# Nanobody designs against an IS110-like transposase domain

The starting design is a 116-residue nanobody modelled against a largely helical face of an IS110-like transposase N-terminal domain from Actinomycetes. All structures and binding effects described here are model predictions, not experimental findings.

Target sequence: MRLPLGIDVACRASHRATCTDATGEIHFSGRRFTTIPTDLERLWGSLPTTDAVVVIMEPTRNAWVPLAAWFQCHGAKVVLAPPEQSADLRDYYSKHAKNDRLDSRVLARLPLLHPERLRELSD

Starting nanobody: EVQLVESGGGQVETGGSLRLSCQASGSFDKIWLMAWFRQRPGKEREFVATIIYYFDAVTYGSSVKGRFTISRDNAKSTVYLQMNSLKPEDTAVYYCYAYDNNHESWGQGTQVTVSS

Backbone model:
Amino acid sequence: MRLPLGIDVACRASHRATCTDATGEIHFSGRRFTTIPTDLERLWGSLPTTDAVVVIMEPTRNAWVPLAAWFQCHGAKVVLAPPEQSADLRDYYSKHAKNDRLDSRVLARLPLLHPERLRELSD
Amino acid sequence: EVQLVESGGGQVETGGSLRLSCQASGSFDKIWLMAWFRQRPGKEREFVATIIYYFDAVTYGSSVKGRFTISRDNAKSTVYLQMNSLKPEDTAVYYCYAYDNNHESWGQGTQVTVSS
Repeated sequence: MRLPLGIDVACRASHRATCTDATGEIHFSGRRFTTIPTDLERLWGSLPTTDAVVVIMEPTRNAWVPLAAWFQCHGAKVVLAPPEQSADLRDYYSKHAKNDRLDSRVLARLPLLHPERLRELSD
Repeated sequence: EVQLVESGGGQVETGGSLRLSCQASGSFDKIWLMAWFRQRPGKEREFVATIIYYFDAVTYGSSVKGRFTISRDNAKSTVYLQMNSLKPEDTAVYYCYAYDNNHESWGQGTQVTVSS
């Protein structure tokens, strides 16, 4: 069973990560981190397991690229939620959202709820 | 701040090869990732290849895997993109990219044109 890790990628601020179990229950929510190796190592080391991690991100701008590369090198599967295929999801889940991006909690649950909206990075 | 200078772009026939170079200068002691991106006519900039320095690991976009190779020369602070078996759809401006702890740097881009 894969371990979902949803990442709300930010350009000028800390990213936010949410980790769920296979049923969508939260291990941690909205954890802040930046794209530097020590922060990434700390986040990675905090996961319940690392042998089946699936990282879910929206591929907006370029800030996702260093994250995707880092997680793939650690054996994680990286899947993307393209913004044009996710606009209705933002409207549905983001009634109280302060921005146009999907919340990390929503992202972590996409493999369970909307797997058809996801694209594997390396396929 | 890191400055990136690309070279090696040009025109080549289908099936040919080119080698792009990207030399980094400036304050690059914290760079842990370098990459190549490209922007094809009328398309958004897309990922081509990355190299992570402290893992010595590489990753490729699916459309170039097996044909392109990213590598580096630590002594020269230089990253290369060897492009083999080129196709017309590889025609693009190729950009070098470097990332250090919350800072990204881009080169000016070098044009690659693959004619049929």

Numbering is sequential along each chain, not by an antibody scheme. In CDR1, Trp32 lies against target Thr35, Pro37, Leu40, Pro66 and Trp70. Binder Leu33 and the CDR3 residues Tyr97 and Tyr99 also gather around target Pro66. CDR2 covers target Ala69, Cys73 and His74, while framework Phe37 and Trp106 meet target Val65 and Asn62, respectively. Every substitution is in the nanobody, and each design is compared with its parent, the best design up to that point.

1. L33K/Y99D places charges where binder Leu33 touches target Pro66 and Tyr99 touches target Thr35 and Pro66. Predicted binding is greatly reduced, and no reliable pose emerges. Proline offers a nonpolar ring and no charged partner, so covering it with lysine and aspartate probably costs hydration without repayment.

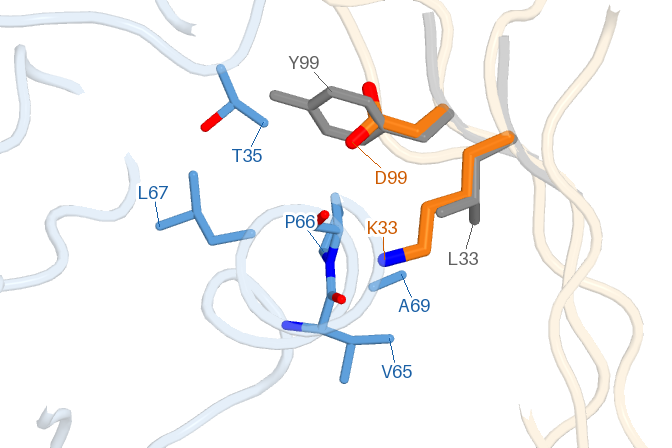
L33K/Y99D laid onto the parent's pose near target Thr35, Pro66 and Ala69, with old side chains gray, new ones orange and target residues blue. Each close-up shows one of several predicted models, with close polar atoms joined by dashes; the text counts only contacts that most of the models share.

2. L33V/Y99E shortens the leucine on target Pro66 and puts an acid in place of the tyrosine spanning Thr35 and Pro66. The pair is computed to be strongly unfavorable, with the binder's placement uncertain. Keeping position 33 hydrophobic is not enough, perhaps because position 99 again trades a ring for a charge.

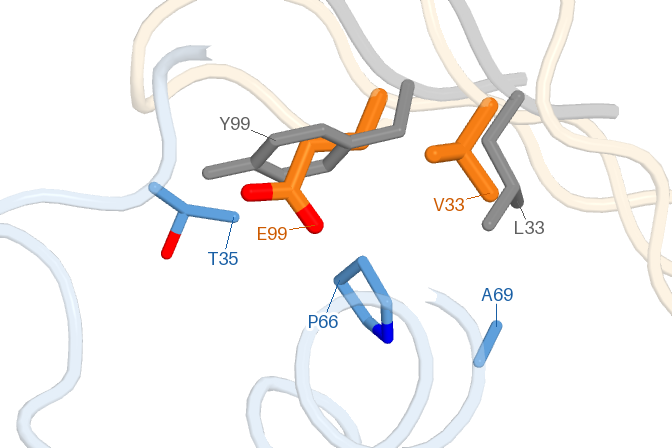
L33V/Y99E beside target Thr35, Pro66 and Ala69.

3. W32F/Y54V/F55Y/Y99L alters four aromatics: Trp32 in the target's Pro37–Trp70 patch, Tyr54 touching Pro37 and hydrogen bonding to Trp70, Phe55 on Cys73 and His74, and Tyr99 on Thr35 and Pro66. Predicted affinity decreases sharply. The model settles on no pose, and the combined loss of ring surface is a plausible cause.

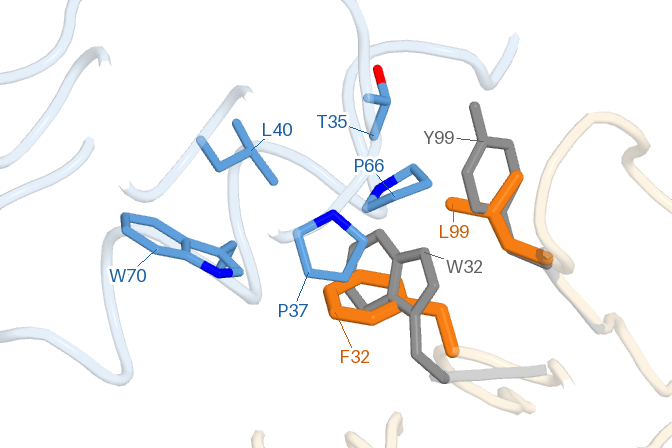
W32F and Y99L on the parent's pose, near target Thr35, Pro37, Pro66 and Trp70.

4. Y54W/A57E enlarges the tyrosine that meets target Pro37 and Trp70 and the alanine resting on target Cys73. Predicted binding is much reduced, without a dependable pose. Glutamate may fit poorly where a methyl group sat, although the bulkier tryptophan could equally be responsible.

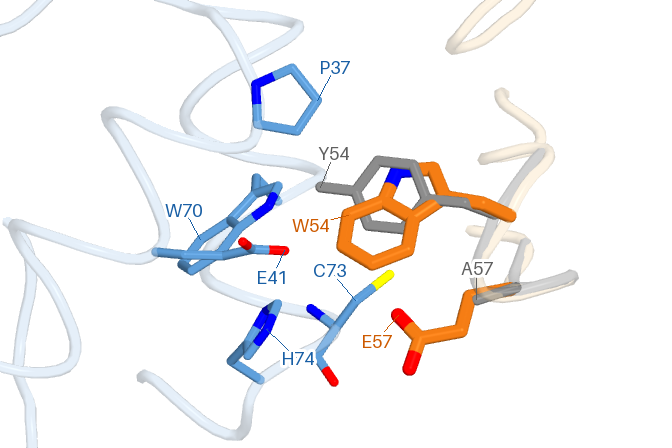
Y54W/A57E on the parent's pose, near target Pro37, Trp70 and Cys73.

5. W32F/F55Y/Y99L repeats design 3 but retains binder Tyr54, changing only the rings that cover target Thr35 through Trp70 and the Cys73–His74 pair. It is computed to be highly unfavorable, and the pose is again unresolved. Losing Tyr54 is therefore not needed for the decline; shrinking both side chains over target Pro66 may suffice.

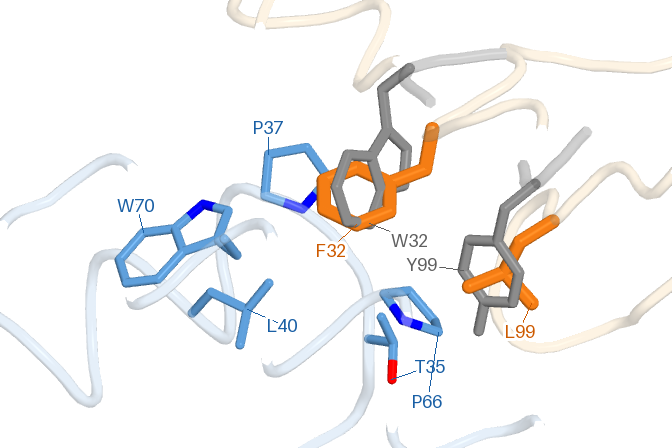
W32F and Y99L beside target Thr35, Pro37, Leu40, Pro66 and Trp70.

6. L33M/Y54G/T59Y/E104G changes Leu33 on target Pro66, Tyr54 by Pro37 and Trp70, and two peripheral binder residues: Thr59, grazing target Gln72 and Cys73, and Glu104, grazing Asn62. Predicted affinity decreases steeply, and no convincing complex forms. Two new glycines could loosen the loops, but no single cause can be separated.

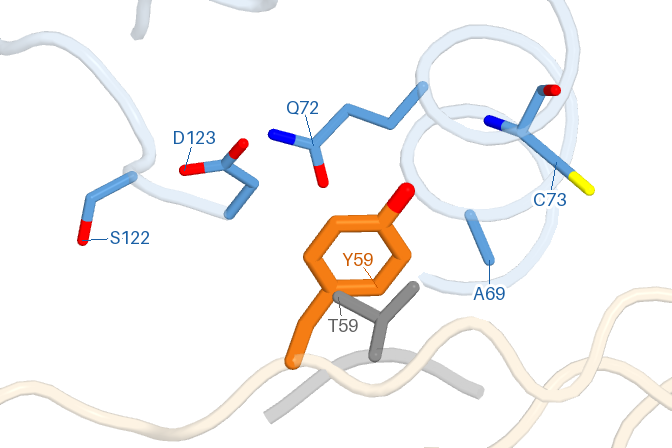
T59Y near target Ala69, Gln72 and Cys73.

7. F55Y/T59L/Y97F/N101L adds a hydroxyl to the ring on target Cys73 and His74 and removes one from the ring on Pro66. It also puts leucines at binder Thr59 and Asn101, which only brush target Gln72–Cys73 and Thr35–Pro37, respectively. Predicted binding is reduced. With no trustworthy pose, the reason is unclear, though these edges may prefer polar groups.

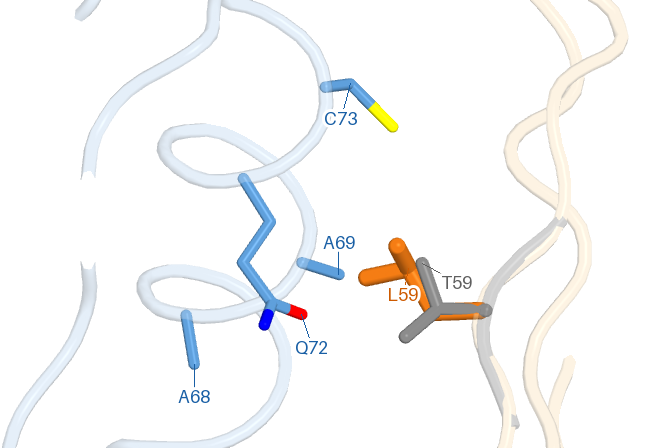
T59L on the parent's pose, near target Ala69, Gln72 and Cys73.

8. Y97G/Y99S strips both CDR3 rings from target Pro66, including the one reaching Thr35. The change is computed to be very unfavorable and leaves the binding mode undefined. Glycine and serine are probably too small to keep this part of the target covered.

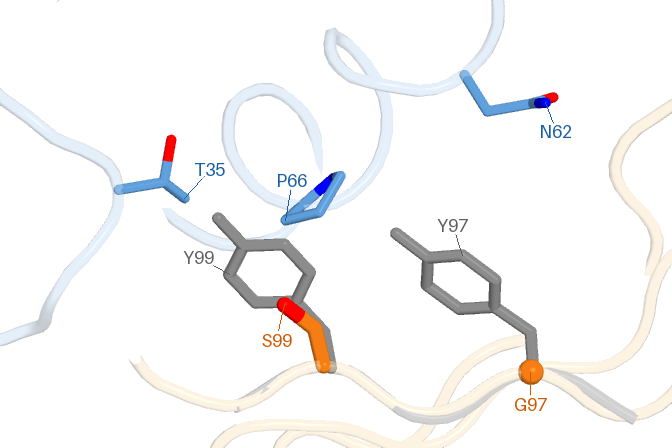
Y97G/Y99S on the parent's pose, near target Thr35, Asn62 and Pro66.

9. F55Y/Y97I/Y99W/N102P changes Phe55 on target Cys73 and His74, both tyrosines on Pro66, and Asn102, which skims target Thr34 through Ile36. Predicted binding is improved, and this becomes the parent. Tyr55 keeps the phenylalanine's contacts and Trp99 lies on Pro66, while Ile97 and Pro102 make no lasting contact. Binder Lys65 gains a hydrogen bond to the backbone of target Asp123. The broad indole may compensate for the ring lost at 97, but its contribution is not isolated.

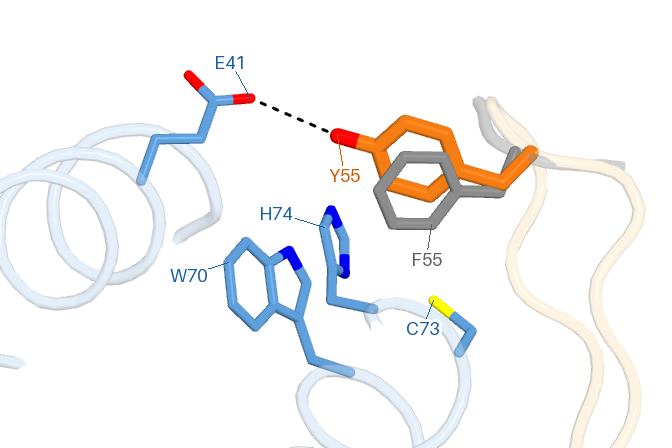
F55Y beside target Trp70, Cys73 and His74.

10. T50F/I52L modifies two CDR2 residues touching target Ala69, with Ile52 also reaching Cys73. Predicted affinity decreases, so the parent stays. Phe50 contacts target Val65 and Ala69, and Leu52 retains only Cys73. Binder Leu33 gains Ala69 and Thr59 gains Leu121, but Ala57 leaves Cys73. The large ring may shift CDR2 along the helix, outweighing its added contacts.

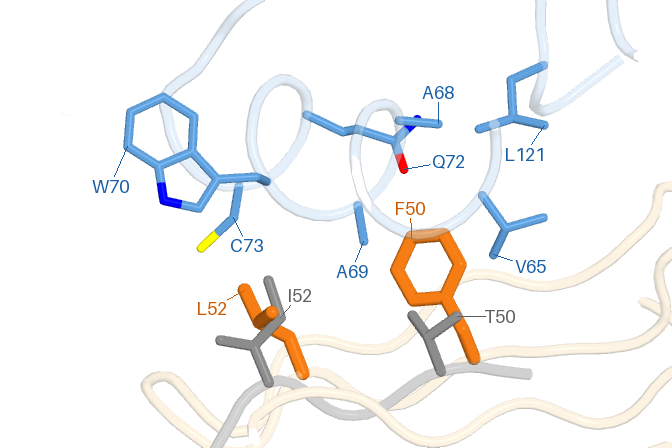
T50F/I52L beside target Val65, Ala69 and Cys73.

11. Y54E/P102N replaces two binder residues that have no persistent target contact in this parent. Predicted affinity increases greatly, and both substitutions carry forward. The restored Asn102 hydrogen bonds to target Thr35, including its backbone, and binder Thr59 gains a hydrogen bond to Gln72. Asparagine supplies donors that proline lacks, which likely helps. Glu54 sits near the like-charged target Glu41, so its contacts do not explain the gain.

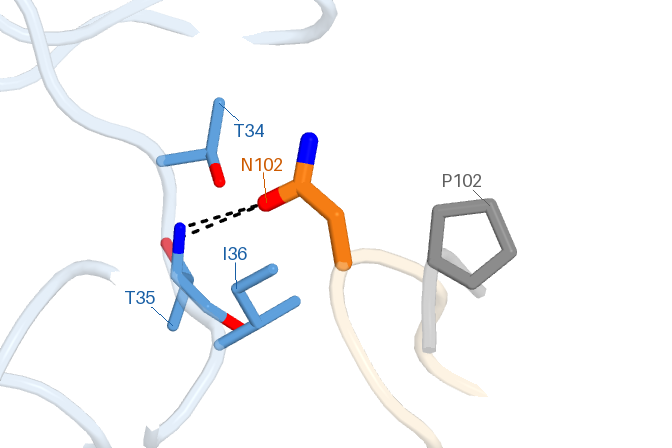
P102N beside target Thr34, Thr35 and Ile36.

12. W32F/I97Y shrinks the tryptophan on target Thr35, Pro37, Pro66 and Trp70, and returns tyrosine to a position now without steady contact. The combination is computed to be markedly unfavorable. Phe32 holds only Trp70, and Tyr97 scarcely reaches Asn62 and Pro66. Binder Trp99 gains Thr35, but Phe47 loses target Trp64 and Asn101 loses Ile36. In this setting the smaller ring appears to seat poorly.

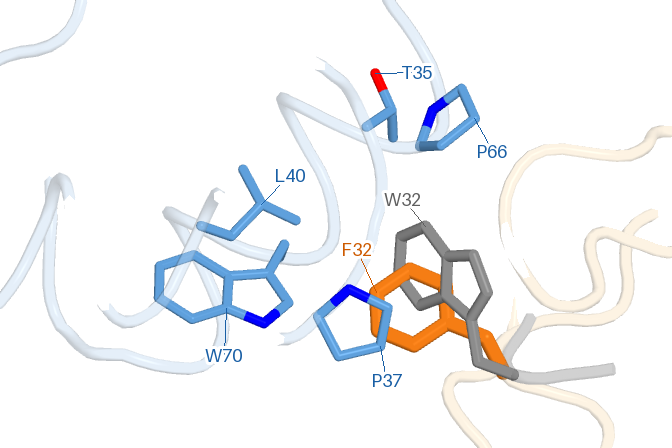
W32F among target Thr35, Pro37, Leu40, Pro66 and Trp70.

13. W32F/I52L/W99L changes the same Trp32, along with Ile52 on target Ala69, Trp70 and Cys73, and Trp99 on Pro66. Predicted binding is severely reduced, with no credible pose. As in designs 3 and 5, Phe32 accompanies Leu99, a pairing that may leave too little surface against Pro66.

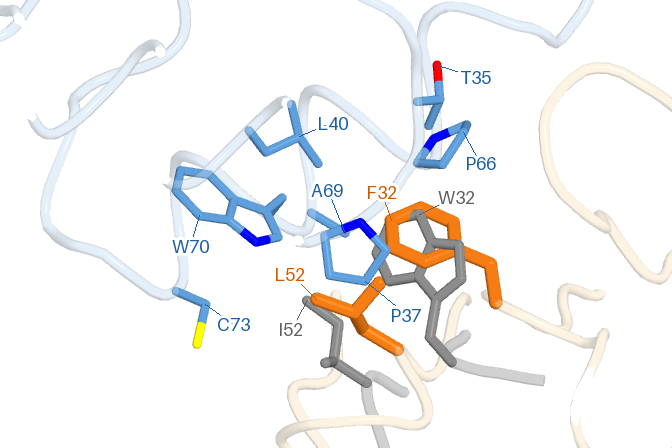
W32F and I52L near target Pro37, Pro66, Trp70 and Cys73.

14. W32F/I52L/I97Y combines the substitutions of design 12, at the Pro37–Trp70 patch and the noncontacting Ile97, with leucine for the isoleucine on target Ala69, Trp70 and Cys73. Predicted binding is improved, giving a new parent. Phe32 reaches target Thr35, Pro37, Leu40, Pro66 and Trp70, Leu52 meets Trp70 and Cys73, and Tyr97 rests on Pro66. Trp99 adds contacts with Ala63 and Thr35 and hydrogen bonds to the Thr35 backbone. The binder's Thr59 bond to Gln72 and Asn101 contact with Ile36 are lost. Only I52L distinguishes this from design 12, suggesting that leucine's different branching lets the rings settle.

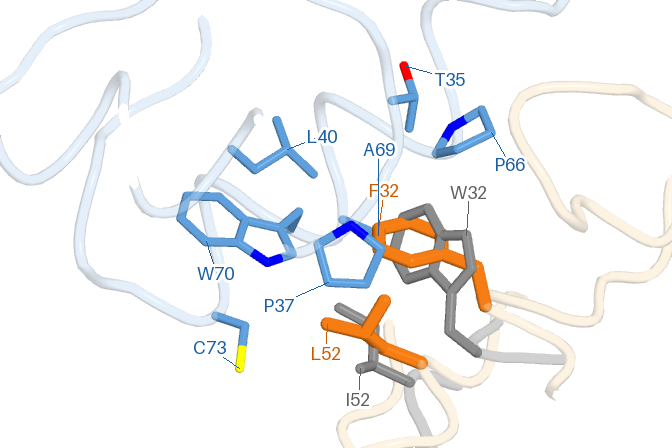
W32F and I52L among target Thr35, Pro37, Leu40, Pro66, Trp70 and Cys73.

15. Y55L/Y97H replaces Tyr55, which lies on target Cys73 and His74 and hydrogen bonds to the latter, and Tyr97 on Pro66. Predicted affinity decreases substantially, and the pose becomes uncertain. Leucine cannot make that bond and histidine is a more polar cover for proline; either could matter.

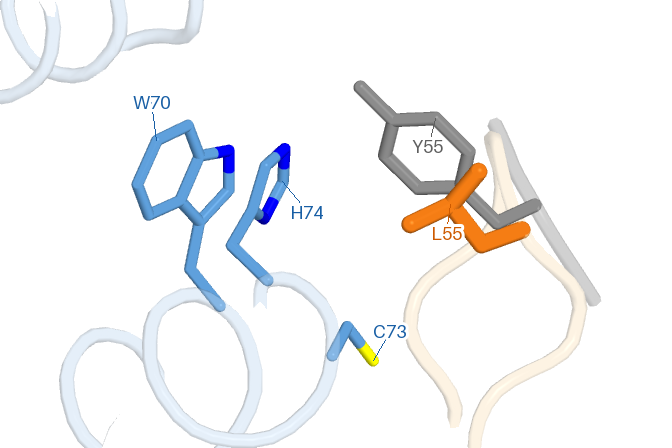
Y55L beside target Trp70, Cys73 and His74.

16. A57L/T59L/E104Y puts larger, less polar side chains at Ala57 on target Cys73 and at Thr59 and Glu104, which lightly touch target Gln72 and Asn62. This is computed to be strongly unfavorable, with no well-defined complex. Together with design 4, it suggests limited room at 57, though neither tests that position alone.

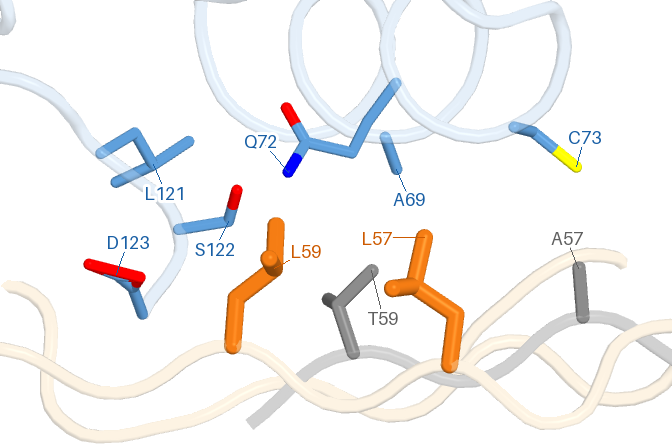
A57L and T59L near target Ala69, Gln72 and Cys73.

Design 14 is the best overall, with a confidently modelled interface and predicted binding greatly improved over the start. Its net substitutions are W32F/I52L/Y54E/F55Y/Y99W.

Final nanobody: EVQLVESGGGQVETGGSLRLSCQASGSFDKIFLMAWFRQRPGKEREFVATILYEYDAVTYGSSVKGRFTISRDNAKSTVYLQMNSLKPEDTAVYYCYAWDNNHESWGQGTQVTVSS

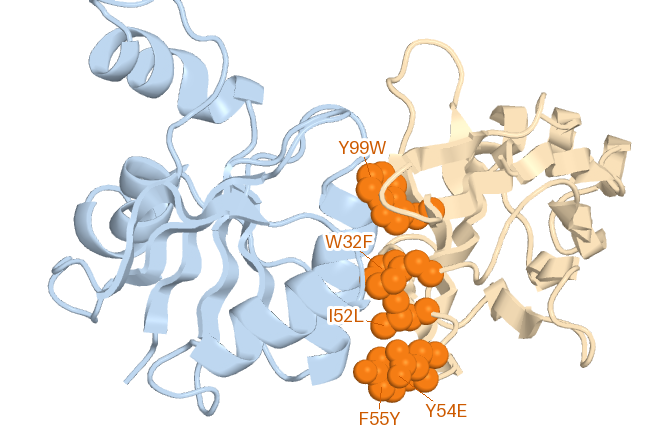
The final complex, with the target pale blue, the binder pale orange and side chains that differ from the start as orange spheres.

The predictions favor a nonpolar, aromatic cover around target Pro66 and Trp70. Binder position 99 suits a large ring, tryptophan in the best design, with Leu33 alongside. Position 32 takes tryptophan, or phenylalanine when accompanied by Leu52, Tyr97 and Trp99. Target Cys73 and His74 suit an aromatic at 55 and a small residue at 57. Asn102 provides hydrogen bonding to the target's Thr35 backbone, while framework Phe37, Phe47 and Trp106 cover target Asn62, Trp64, Val65 and Leu121. Glu54 is tolerated, but not shown to help.

The predictions discourage charged, small or aliphatic residues at 99 and extra bulk at 50, 57 or 59. Those warnings all come from combined substitutions, and designs 12 and 14 show how one neighbor can reverse a predicted outcome.